Sequence changes in an antibody Fv designed against a bacterial SpoU-type methyltransferase

The starting design is an antibody Fv that sits with both chains against a bacterial tRNA/rRNA methyltransferase SpoU type domain-containing protein. All structures here are predictions, and the effect of each mutation is computed rather than measured.

Target sequence: MPTNTAKNRTREVVLILHDIRSAYNVGSIFRTADGAGVAKIFCAGYTPAPKNVFGKIQNDIRKTALGAEETVPWETRKNTPTLIRRLQKDGYQVIAIEQDPKAVPYTKVTISKKVAFVLGNETGGISKSILKLVDGIAEIPMKGSKESLNVSVAAGVALFRMLGC

Starting design: VH: EVQLVESGGGLVQPGGSLRLSCAASGFEFSLYDIHWVRQAPGKGLEWVAYIEPADGDTSYADSVKGRFTISADTSKNTAYLQMNSLRAEDTAVYYCARDSVLSSGNGKYWGQGTLVTVSS VL: DIQMTQSPSSLSASVGDRVTITCRASQSVSISLAWYQQKPGKAPKLLIYSASTLQSGVPSRFSGSRSGTDFTLTISSLQPEDFATYYCQQGESATFVQTFGQGTKVEIK

Heavy-chain residues are marked HC and light-chain residues LC, and unmarked residues belong to the target. Numbering is sequential along each chain.

The heavy chain covers the target helix bearing Arg85, Arg86, Lys89 and Asp90. HC Glu28 forms salt bridges with Arg85 and Lys89, HC Asp99 with Arg86, and HC Asp33 and HC Glu52 with Arg77 on a nearby strand. HC Val101 packs against Phe42, Leu87, Asp90 and Tyr92, with HC Leu102 against Lys40 and Tyr92. The light chain meets Lys51, Glu70, Pro73 and Trp74. Each variant is built on and compared with the best design so far, called the reference.

1. HC Glu28→Lys reverses the charge of the CDR-H1 residue that pairs with Arg85 and Lys89. The modelled interface scarcely changes in quality, and the mutation is not kept. The lysine finds no stable partner, while a salt bridge appears between LC Arg66 and Glu70. The original ion pairs may contribute little, as is common for those exposed to water.

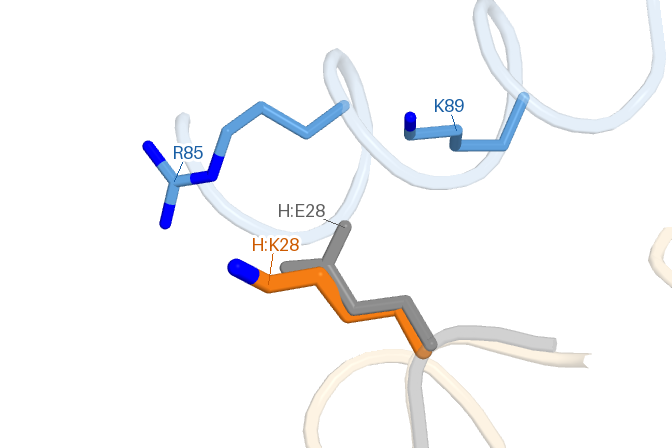
HC Glu28→Lys beside target Arg85 and Lys89, with the old side chain in gray, the new one in orange and target residues in blue. In every panel, a dashed line is a polar contact in that particular model; the text goes by what most predictions agree on, which may be fewer bonds.

2. LC Ser30→Arg replaces a small CDR-L1 residue that hydrogen-bonds to the backbone of Glu70. The variant is expected to reduce affinity and is dropped. The arginine bonds to the Glu69 backbone and packs against Glu70 and Trp74, but it also lies near Lys51. Repulsion between the two positive charges may outweigh the added contact.

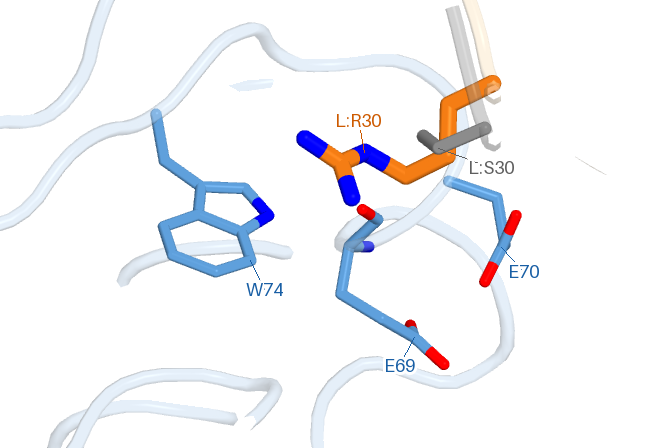
LC Ser30→Arg near target Glu69, Glu70 and Trp74.

3. HC Arg98→Tyr alters a residue at the base of CDR-H3 that only grazes Asp90. The modelled interface deteriorates, so the reference stands. The tyrosine makes no lasting target contact, and the light chain loses its contacts with Lys51. An arginine here often braces CDR-H3, so the cost may be indirect.

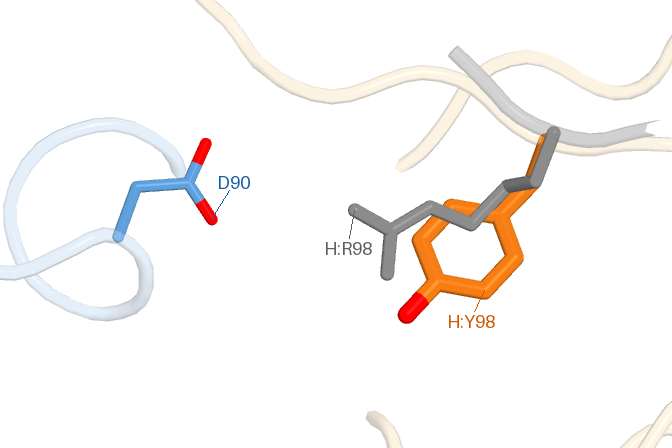
HC Arg98→Tyr near target Asp90.

4. HC Leu31→Phe is combined with LC Ser28→Asp. The leucine rests on Arg85 and Arg86, and the serine brushes Lys51 and Glu70. Predicted affinity falls, and neither mutation is retained. The phenylalanine extends to Lys89 and the aspartate pairs with Lys51, but HC Glu28 loses Arg85, HC Tyr32 loses Arg86 and LC Ser30 loses its bond to Glu70. The gains seem to come at the expense of neighbouring residues, though the two effects cannot be separated.

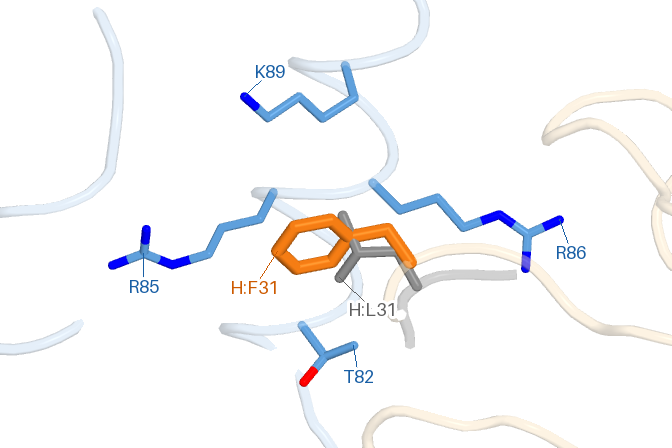
HC Leu31→Phe against target Thr82, Arg85, Arg86 and Lys89.

5. HC Leu31→Trp enlarges the same helix-facing side chain, while LC Ala94→Gln replaces a CDR-L3 residue that touches Lys51. The modelled interface deteriorates sharply, and the pair is discarded. The tryptophan spans Arg85, Arg86 and Lys89, and the glutamine bonds to the Thr76 backbone. However, HC Val101 loses its backbone bond to Asp90 and its packing on Tyr92. The bulky ring may shift the heavy chain on the helix, but the glutamine could also be responsible.

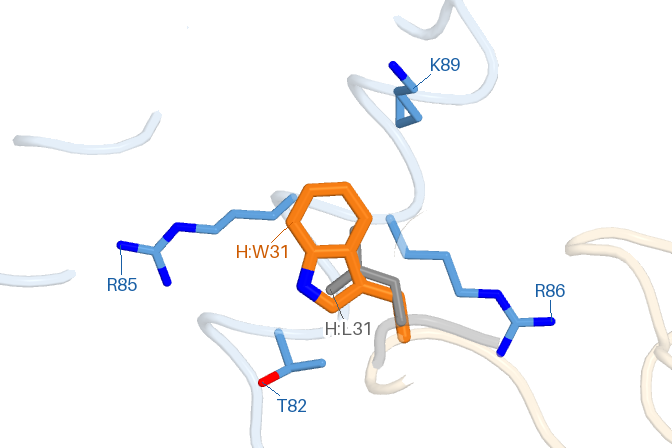
HC Leu31→Trp against target Thr82, Arg85, Arg86 and Lys89.

6. LC Ile31→Val removes one carbon from a CDR-L1 side chain lying against Pro73. This is expected to enhance affinity, and the variant becomes the reference. The valine touches both Thr71 and Pro73, and LC Ser28 gains hydrogen bonds to Lys51 and Glu70. LC Ser30 now packs against Glu70 instead of bonding to its backbone. The shorter side chain probably lets the loop settle more closely.

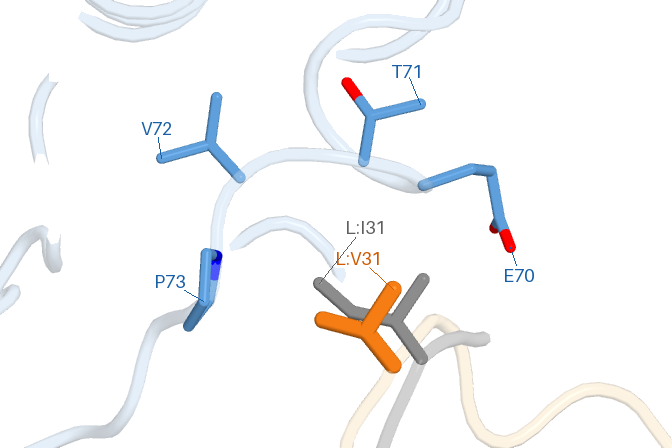
LC Ile31→Val beside target Glu70, Thr71, Val72 and Pro73.

7. LC Phe96→Asn puts a small polar residue in place of a CDR-L3 ring that lightly contacts Thr76. Predicted affinity holds level, and the phenylalanine stays. The asparagine does not engage the target, and LC Ser93 trades its Trp74 contacts for a rearranged set of bonds to Thr76. The ring appears to contribute little in this design.

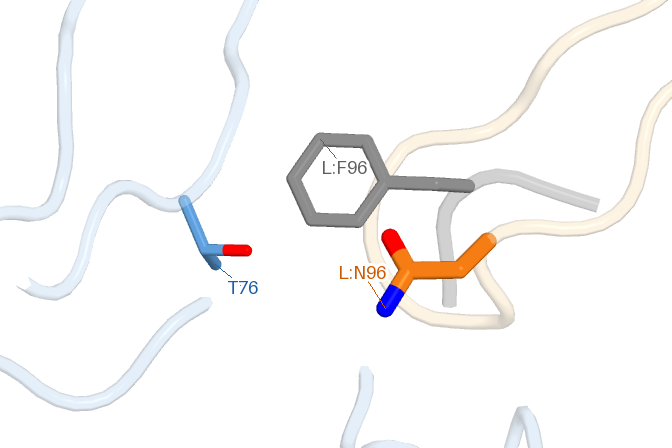
LC Phe96→Asn near target Thr76.

8. HC Asp57→Glu lengthens a CDR-H2 residue that forms a salt bridge with Lys78 in the reference. The modelled interface is about as good as before, and the mutation is not adopted. The glutamate keeps the bridge and adds some packing, suggesting that the flexible lysine accommodates either length.

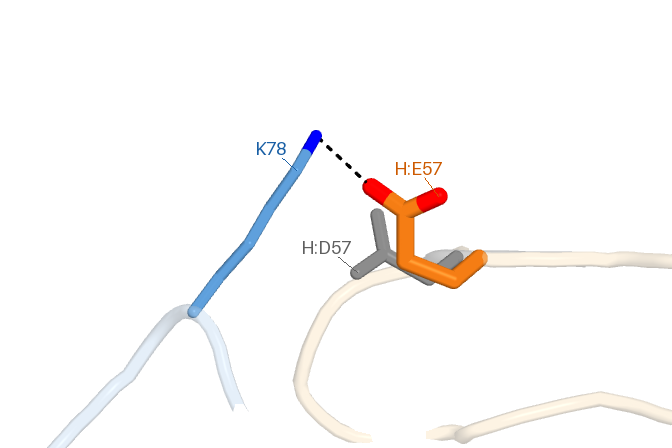
HC Asp57→Glu beside target Lys78.

9. LC Ser30→Gly removes a side chain that rests on Glu70, and LC Val31→Ile restores the original residue against Thr71 and Pro73. Together they are expected to reduce affinity, so the reference is unchanged. The isoleucine keeps both contacts, but the glycine hardly reaches Glu70. LC Ser50 also loses Pro73, and LC Ser93 loses its backbone bond to Thr76. The result fits the preference for valine in variant 6, although the glycine may contribute.

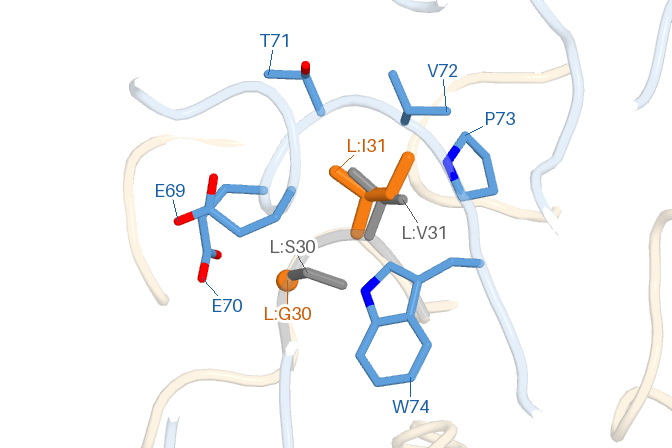
LC Val31→Ile and LC Ser30→Gly along the target segment from Glu69 to Trp74.

10. HC Leu31→Gln accompanies HC Asp99→Tyr. The leucine packs across Arg85, Arg86 and Lys89 in the reference, and the aspartate forms a salt bridge with Arg86. A large loss of affinity is predicted, and both are set aside. The glutamine packs only on Lys89 and makes a backbone bond to Arg86, while the tyrosine has no steady partner. HC Tyr32 and HC Ser100 also lose contacts with Arg86. Removing both nonpolar cover and a countercharge probably unsettles the network around this arginine.

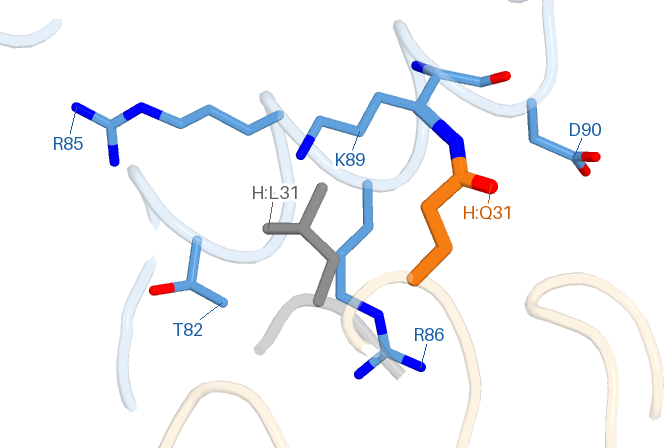
HC Leu31→Gln near target Thr82, Arg85, Arg86, Lys89 and Asp90.

11. HC Tyr32→Asp is paired with HC Ser100→Leu. The tyrosine packs on Arg86 and Asp90 and hydrogen-bonds to the latter, and the serine makes a backbone bond to Arg86. The modelled interface deteriorates severely, and neither change is carried forward. The aspartate pairs with Lys89 but sits close to the like-charged Asp90. The leucine makes no stable contact, and HC Val101 loses Phe42. Lost ring packing and charge repulsion are plausible causes, as is a disturbed CDR-H3.

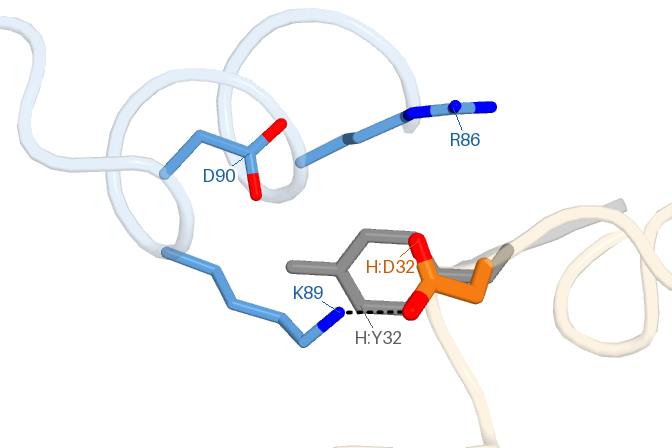
HC Tyr32→Asp near target Arg86, Lys89 and Asp90.

12. LC Val31→Tyr introduces an aromatic ring where the valine meets Thr71 and Pro73. Affinity is expected to drop, so valine remains. The tyrosine contacts Glu70 and Thr71 but not Pro73, and CDR-L3 loses its backbone bond to Thr76 and its packing on Val53. As the comparison with isoleucine also suggests, this site seems to suit a compact side chain.

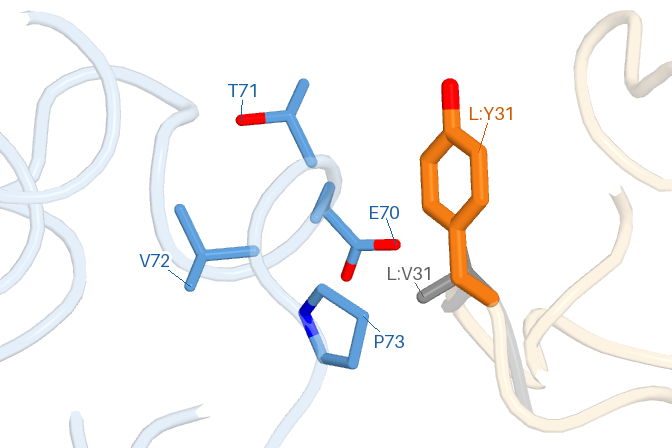
LC Val31→Tyr beside target Glu70, Thr71, Val72 and Pro73.

13. LC Ser93→Pro and LC Ala94→Val change adjacent CDR-L3 residues. The serine packs on Trp74 and Glu75 and bonds to the backbones of Trp74 and Thr76, while the alanine touches Trp74. The modelled interface improves, making this the new reference. The proline gives up the bond to Trp74 but keeps the packing and the backbone bond to Thr76. The valine reaches Asn52, Val53, Trp74 and Thr76, and LC Phe96 gains contact with Arg77. Proline may stiffen the loop while valine fills a partly nonpolar recess, but neither is tested alone.

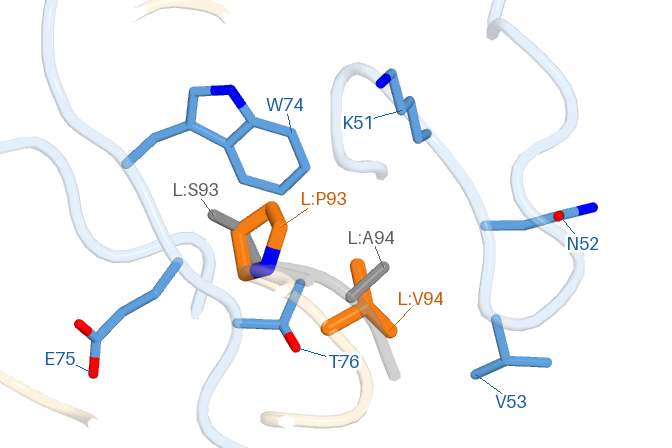
LC Ala94→Val and LC Ser93→Pro against target Lys51, Asn52, Val53, Trp74, Glu75 and Thr76.

14. LC Ser30→Gly again removes the side chain resting on Glu70, now alongside LC Ser52→Thr, at a CDR-L2 position with no steady target contact. No clear change in affinity is expected, and the reference is kept. The glycine only skims Glu70, and the threonine stays clear of the target. This tolerance points to isoleucine as the likelier cause of the loss in variant 9, though the surrounding sequence differs.

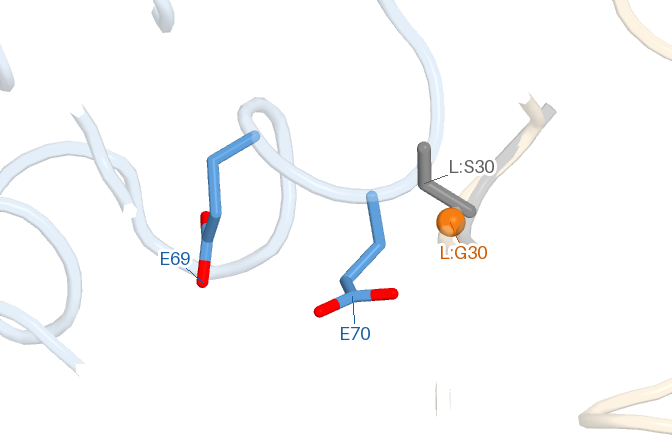
LC Ser30→Gly near target Glu69 and Glu70.

15. LC Val97→Ala trims a CDR-L3 residue that does not engage the target. The modelled interface neither improves nor deteriorates appreciably, and the valine is retained. The alanine likewise makes no contact, and HC Ser104 loses a hydrogen bond to Arg77 without evident cost.

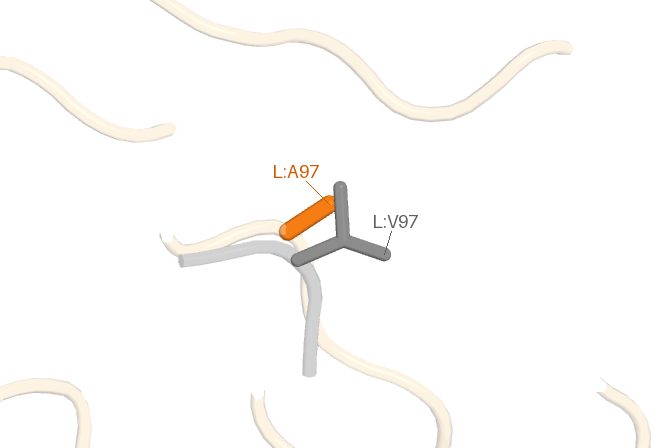
LC Val97→Ala, with no target residue close enough to be shown.

The best design is variant 13, which carries LC Ile31→Val, LC Ser93→Pro and LC Ala94→Val with the heavy chain unchanged. Its interface is confidently predicted and is far better in the model than that of the starting design.

Final design: VH: EVQLVESGGGLVQPGGSLRLSCAASGFEFSLYDIHWVRQAPGKGLEWVAYIEPADGDTSYADSVKGRFTISADTSKNTAYLQMNSLRAEDTAVYYCARDSVLSSGNGKYWGQGTLVTVSS VL: DIQMTQSPSSLSASVGDRVTITCRASQSVSVSLAWYQQKPGKAPKLLIYSASTLQSGVPSRFSGSRSGTDFTLTISSLQPEDFATYYCQQGEPVTFVQTFGQGTKVEIK

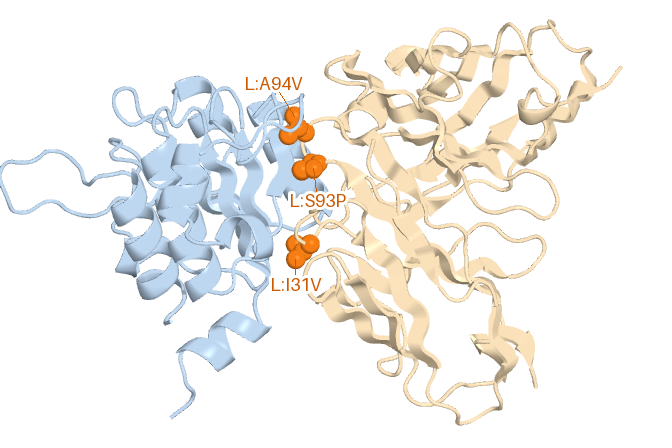
The final complex, with the target in pale blue, the binder in pale orange and the side chains that differ from the start as orange spheres.

Against this target, the predictions favor preserving the heavy chain's fit around Arg86 and Asp90. This means leucine at HC 31, tyrosine at HC 32, an acid at HC 99 and serine at HC 100, although these are varied only in paired mutations. HC Arg98 is preferred to tyrosine despite its slight contact. The nonpolar HC Val101 and HC Leu102 near Phe42 and Tyr92, and the acidic HC Asp33 and HC Glu52 at Arg77, remain in the final interface but are not tested. The charge at HC 28 and the length of the acid at HC 57 appear to matter little.

On the light chain, the predictions favor compact nonpolar side chains: valine at LC 31 against Thr71 and Pro73, and proline with valine at LC 93 and 94 against Val53 and the strand from Trp74 to Thr76. LC 30 is best kept small. They disfavor a positive charge near Lys51 and larger residues at LC 31 and, less certainly, aromatic rings at HC 31 and an acid beside Asp90.